User: The target is the UPF0102 protein CQA42_01165 from Campylobacterales: MKNNKLSSRQKGNIAENRAKEYLLDNGFEIITSNYYTPYGEIDIIATKDNIYHFIEVKSGDKIEPLLNITQKKLERIYKSIDIYLSKNNIDVIYSVDVIRICRDKIDFFSNVSYG
The starting binder is a nanobody, numbered sequentially along its chain: EVQLVESGGGLVQPGGSLRLSCAASGRTFGIRRMAWFRQAPGQEREFVAGISVSDGSTLYADSVRGRFTNSRDNSKNTLYLQMNSLRAEDTAVYYCAASLVLAPDTLDREDVYSYWGQGTLVTVSS
How does it sit?

Expert: Mostly through CDR3. Binder Leu100 lies against Lys20, Glu21 and Leu24 on a target helix, where Ser114 hydrogen-bonds to Asn17 and Tyr115 to Glu21. Binder residues 101 to 103 follow a target strand, pairing backbones with Ile30 and Ile31, while Arg109 and Asp111 reach the target's Ser33, Asn34 and Tyr36. CDR1 adds Arg27 at the helix.

All structures and binding effects here are model predictions, so experiments might show otherwise. Each mutant is built on and compared with the template, meaning the best design so far.

User: Binder Arg27 rests on target Glu21 and forms salt bridges with it and Asp25. Would you class R27K as affinity-enhancing, affinity-reducing or neutral?

Expert: Neutral, as predicted, so the template stays. Lys27 keeps only the Asp25 bridge, and binder Asp111 loses its bond to target Tyr36. A positive charge near Asp25 may be enough here.

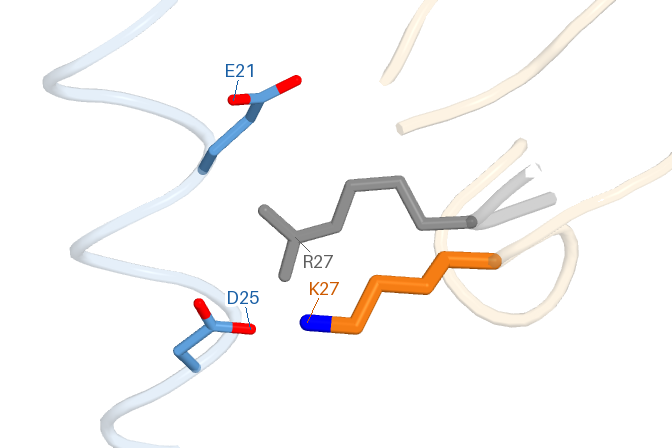
R27K beside target Glu21 and Asp25, with the old side chain gray, the new one orange and target residues blue. Throughout, dashed lines are the polar contacts of just the one model drawn; the text counts only contacts that most of the models share.

User: Binder Phe29 in CDR1 grazes target Asp25, and Arg109 hydrogen-bonds to the backbone of target Ser33 and Asn34. Does F29G+R109Y impair binding?

Expert: Yes, predicted binding is severely impaired, and no reliable pose emerges. Glycine could loosen CDR1, and tyrosine lacks arginine's multiple hydrogen-bond donors, but this mutant cannot separate the two effects.

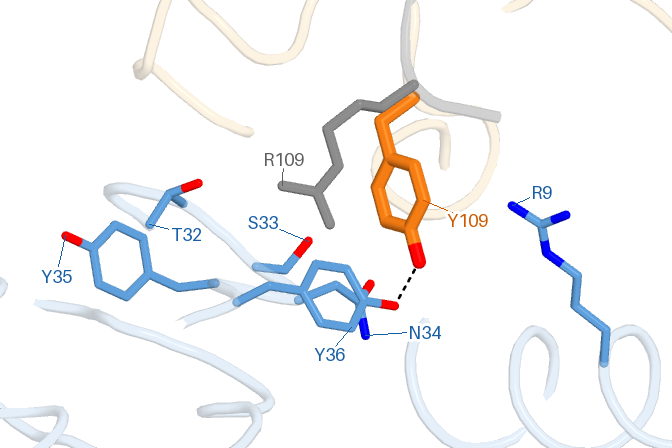
R109Y with target Arg9 and the stretch from Thr32 to Tyr36.

User: Binder Gly30, also in CDR1, just brushes target Leu24. Does binding get worse or better with G30E?

Expert: Much worse, the model suggests, with no dependable placement. Glutamate probably brings too much bulk beside Leu24, or an unwelcome negative charge near target Asp25.

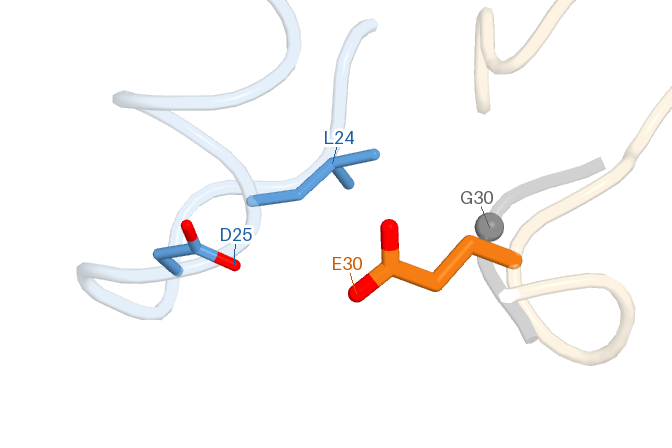
G30E overlaid on the template's pose, near target Leu24 and Asp25.

User: Binder Ala103 pairs its backbone with target Ile31 and leans on Thr32. Does A103D compromise binding relative to the template?

Expert: No, it is a predicted improvement and becomes the template. Asp103 keeps the backbone bond and gives up the Thr32 contact, while binder Arg109 settles against target Tyr36. Aspartate may favor a useful loop shape, though its own contacts don't explain the gain.

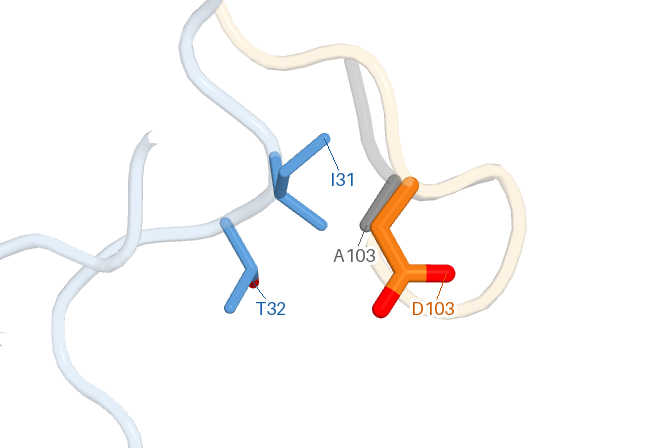
A103D alongside target Ile31 and Thr32.

User: Binder Asp103 now has only that backbone bond to target Ile31. Would D103E outcompete the template?

Expert: No, it is expected to lose, so Asp103 stays. Glu103 keeps the bond, packs against Ile31 and Thr32, and hydrogen-bonds to Thr32. However, binder Arg109 loses target Tyr36, and Asp111 loses both Asn34 and Tyr36. The longer side chain may gain its local contacts by displacing the rest of the loop.

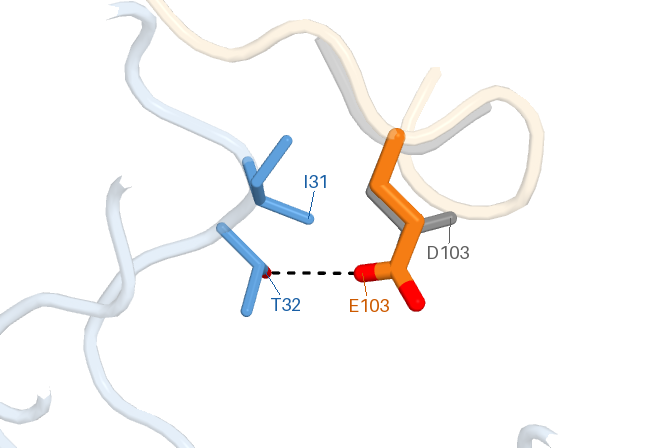
D103E alongside target Ile31 and Thr32.

User: In this template, binder Leu100 lies against target Lys20 and Leu24. Does L100D help or hurt?

Expert: It hurts predicted binding badly, leaving no convincing pose. A short, charged side chain probably cannot cover Leu24 and the hydrocarbon stem of Lys20, and target Glu21 may repel it.

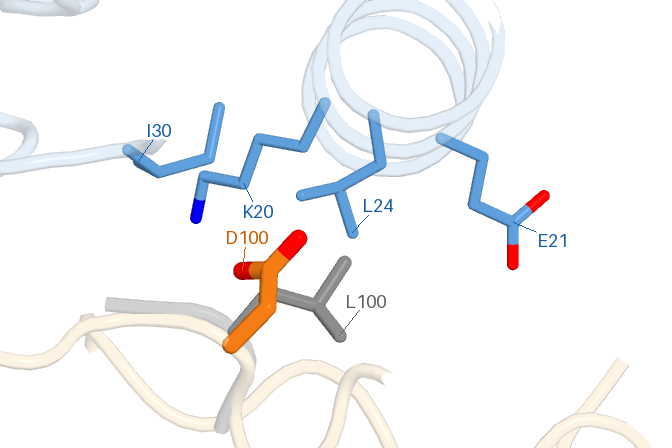
L100D overlaid on the template's pose, among target Lys20, Glu21, Leu24 and Ile30.

User: Binder Arg109 currently bonds to the backbone of target Asn34 and rests on Tyr36. How would you classify R109Y alone?

Expert: Strongly affinity-reducing in the prediction, with no trustworthy pose. This change could therefore account for the earlier result with F29G, whose own effect remains unknown. Tyrosine presumably cannot reproduce arginine's flexible reach to the target backbone.

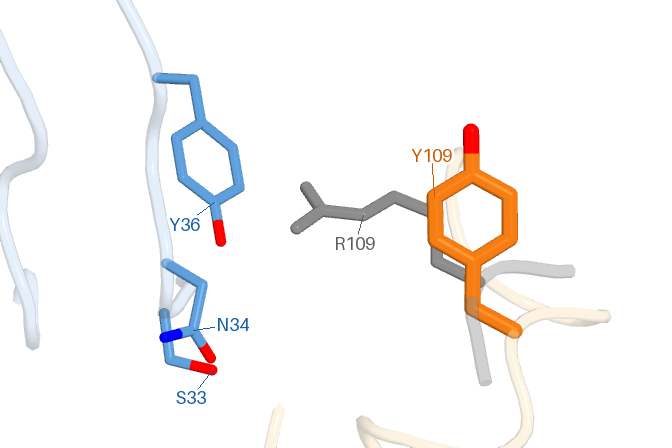
R109Y near target Ser33, Asn34 and Tyr36.

User: Back at binder Leu100, on target Lys20 and Leu24, does L100W impair binding?

Expert: Yes, computed binding falls sharply, and the binder finds no settled position. Hydrophobicity alone seems insufficient: tryptophan's fused rings may be too broad for the space beside the helix.

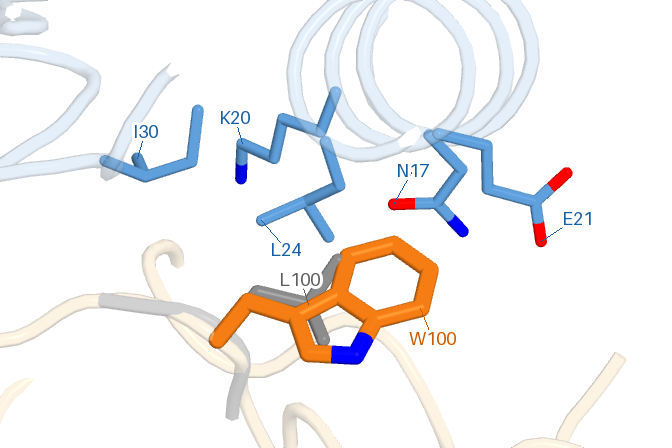
L100W among target Asn17, Lys20, Glu21, Leu24 and Ile30.

User: Binder Ser114 hydrogen-bonds to target Asn17 through both backbone and side chain. Is binding worse or better with S114G?

Expert: Better, according to the model, and Gly114 joins the template. The backbone bond survives. Binder Leu100 regains target Glu21 and Tyr115 packs against Asn17, though Asp111 slips off Asn34. Removing the side chain may let the loop sit closer to the helix.

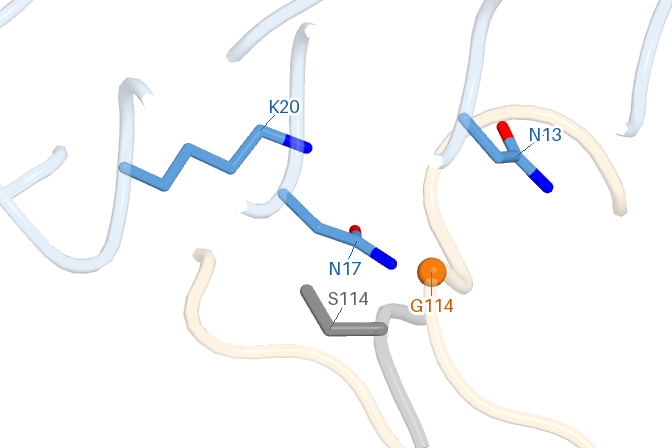
S114G near target Asn13, Asn17 and Lys20.

User: Binder Gly30 skims target Leu24, and Leu100 now covers Lys20, Glu21 and Leu24. Does G30S+L100Y compromise binding?

Expert: No, predicted binding improves, and both changes carry forward. Ser30 still only skims Leu24. Tyr100 leaves Lys20 but packs against Glu21 and Leu24 and hydrogen-bonds to Glu21. Binder Arg27 also gains Leu24, and Asp111 returns to Asn34. A single ring plausibly suits this helix face, but the credit belongs to the pair.

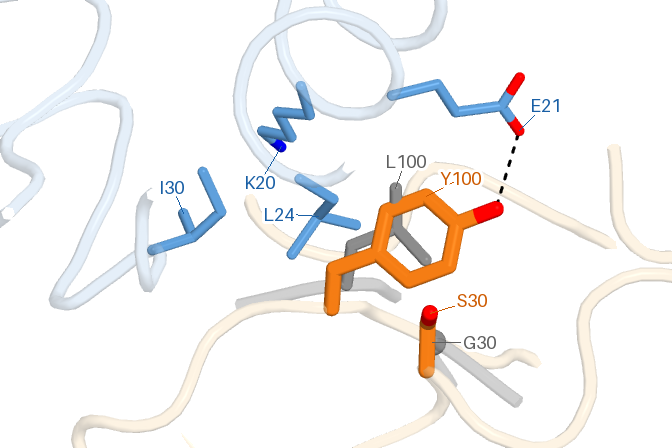
G30S+L100Y with target Lys20, Glu21, Leu24 and Ile30.

User: Binder Asp111 touches target Asn34 and hydrogen-bonds to Tyr36. Would D111G outcompete the template?

Expert: Plausibly not; they look evenly matched in the prediction, so Asp111 stays. Gly111 makes only faint contact with Asn34, and binder Arg27 stops packing against target Glu21. The Tyr36 bond apparently contributes little.

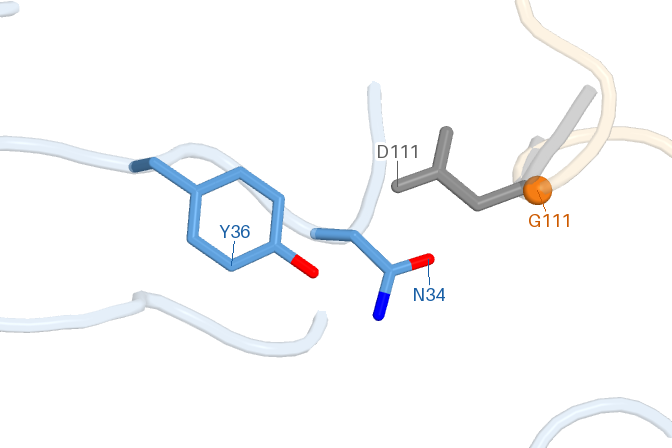
D111G beside target Asn34 and Tyr36.

User: Binder Val101 sits against target Thr32, and Asp111 still meets Asn34 and Tyr36. Does V101P+D111E help or hurt?

Expert: It hurts greatly in the model, which offers no credible pose. Proline could distort the backbone just before it pairs with the target strand. Glu111 may also contribute, since tolerating a smaller residue does not imply room for a longer one.

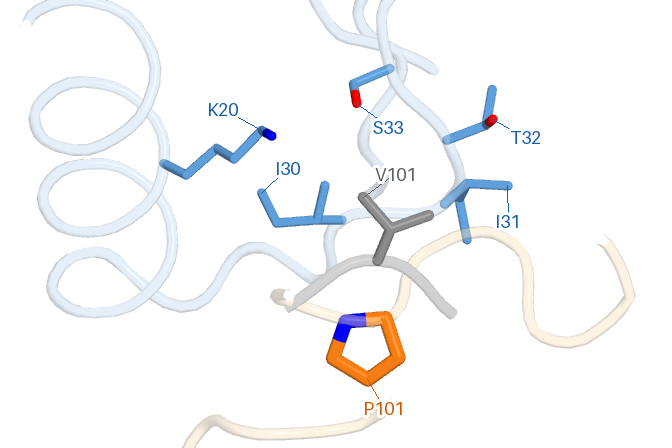
V101P overlaid on the template's pose, near target Lys20 and Ile30 through Ser33.

User: Binder Val101 keeps its contact with target Thr32. Is V101W enhancing, reducing or neutral for affinity?

Expert: It is predicted to reduce affinity steeply, with no well-defined complex. Valine is compact and favors an extended backbone, whereas tryptophan probably crowds the strand and prevents pairing.

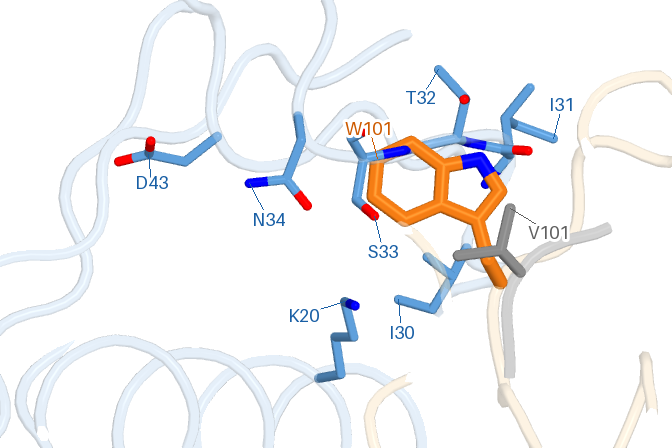
V101W overlaid on the template's pose, near target Lys20, Ile30 through Asn34, and Asp43.

User: Binder Arg27 now lies along target Glu21 and Leu24, with a salt bridge to Asp25. Does R27F impair binding?

Expert: Yes, expected binding drops drastically, and the placement becomes uncertain. Phenylalanine puts a rigid, uncharged ring by an acidic patch. Since lysine is tolerated, the loss of a flexible, positive side chain is the likely cause.

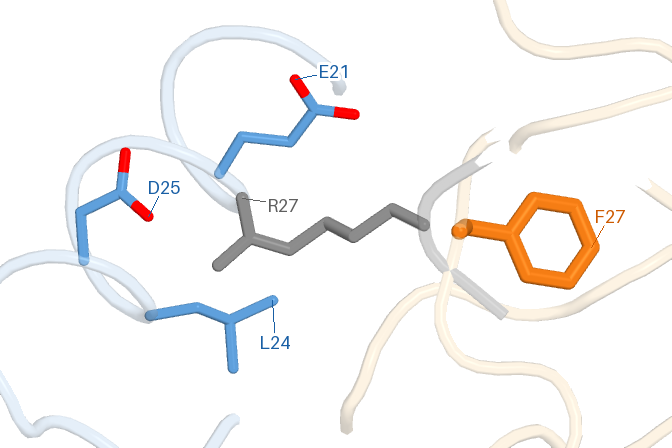
R27F overlaid on the template's pose, beside target Glu21, Leu24 and Asp25.

User: Binder Tyr100 packs against target Glu21 and Leu24 and hydrogen-bonds to Glu21. Does binding get worse or better with Y100F?

Expert: Most likely neither, by the prediction, so Tyr100 remains. Phe100 keeps both packing contacts without the hydrogen bond, and binder Arg27 loses target Leu24. The ring's fit seems to matter more than its hydroxyl.

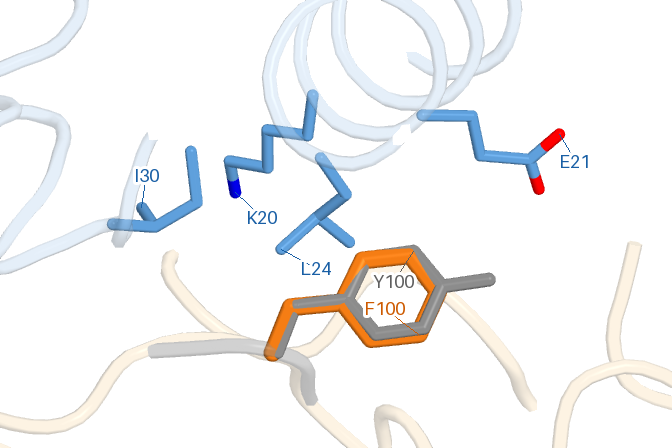
Y100F among target Lys20, Glu21, Leu24 and Ile30.

User: Binder Arg33 in CDR1 has no lasting target contact. Leu102 touches target Glu29 and Ile31 and pairs its backbone with Ile30. Does R33L+L102I compromise binding?

Expert: No, it is a computed improvement, and both changes enter the template. Leu33 also makes no lasting contact. Ile102 keeps the backbone bond and now packs against Glu29 and Ile30, while binder Arg109 leaves target Tyr36. Isoleucine's branching may favor strand pairing, and Leu33 could act within the binder, but neither is tested alone.

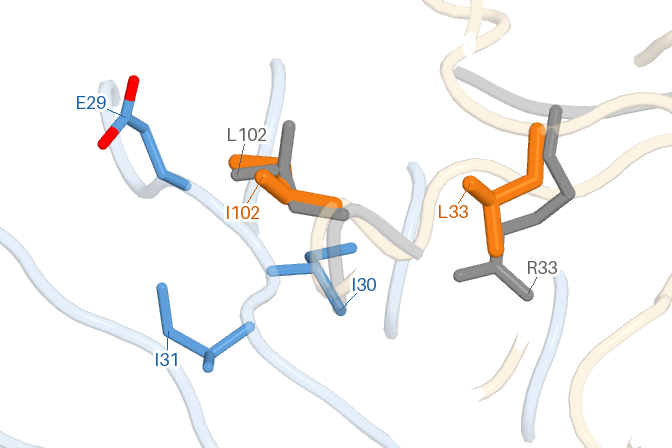
R33L+L102I with target Glu29, Ile30 and Ile31.

User: Binder Tyr100 bonds to target Glu21 and covers it and Leu24, while Ile102 lies on Glu29 and Ile30, backbone-paired with the latter. Would Y100R+I102W outcompete the template?

Expert: No, it is predicted to lose by a wide margin, without a reliable pose. Arginine may cover Leu24 poorly, and tryptophan may obstruct the strand pairing. Either or both could be responsible.

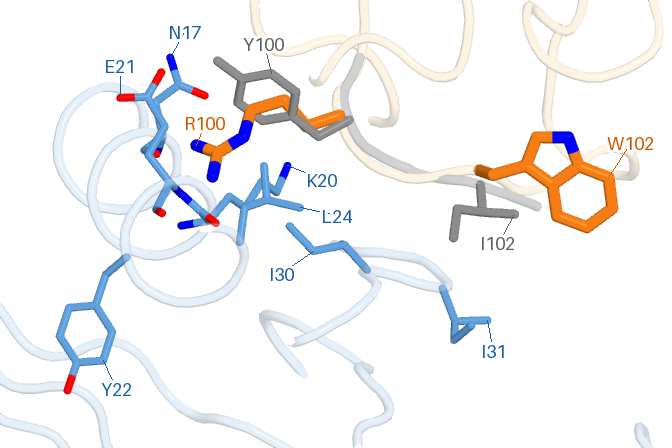
Y100R+I102W overlaid on the template's pose, near target Asn17, Lys20, Glu21, Tyr22, Leu24, Ile30 and Ile31.

User: Which design comes out best overall?

Expert: The one carrying G30S+R33L+L100Y+L102I+A103D+S114G: EVQLVESGGGLVQPGGSLRLSCAASGRTFSIRLMAWFRQAPGQEREFVAGISVSDGSTLYADSVRGRFTNSRDNSKNTLYLQMNSLRAEDTAVYYCAASYVIDPDTLDREDVYGYWGQGTLVTVSS

Its predicted binding is far better than the starting design's, and its interface is modelled with confidence. That interface also includes a hydrogen bond from the backbone of binder Glu1, in the framework, to target Glu21.

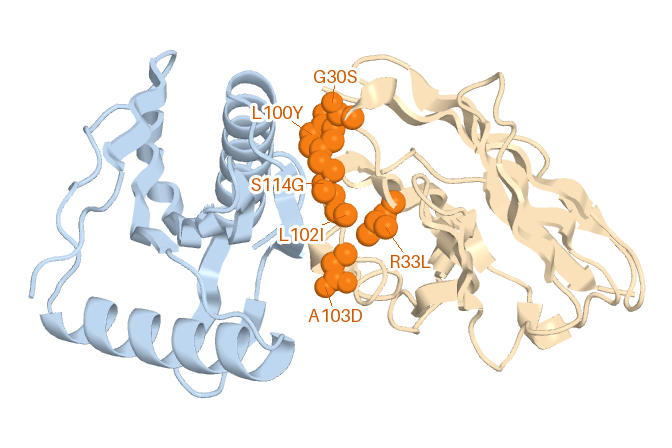
The whole final complex, with the target pale blue, the binder pale orange and side chains that differ from the start as orange spheres.

User: So what does this target want from a binder?

Expert: The predictions favor a binder that covers the helix and pairs with the neighboring strand. At the helix, binder position 27 suits a flexible positive side chain facing target Asp25, and position 100 suits tyrosine or phenylalanine over Glu21 and Leu24, with leucine also workable. Glycine at binder 114 keeps a backbone bond to target Asn17, while Tyr115, never varied, bonds to Glu21.

Along the strand, the predictions favor compact binder residues: valine at 101 against target Thr32, then isoleucine at 102 and aspartate at 103, backbone-paired with Ile30 and Ile31. Ile102's benefit appears only together with Leu33. Binder Arg109 is worth keeping for its bonds to the backbone of target Ser33 and Asn34, whereas Asp111's side chain looks dispensable.

In the binder, the predictions argue against phenylalanine at 27, glutamate at 30 or 103, aspartate at 100, tryptophan at 100 or 101, and tyrosine at 109. Pro101, Glu111, Arg100 and Trp102 are suspect too, though each appears only alongside another change. Overall, they favor side chains that fit the available space and preserve the backbone bonds, even over ones that add contacts.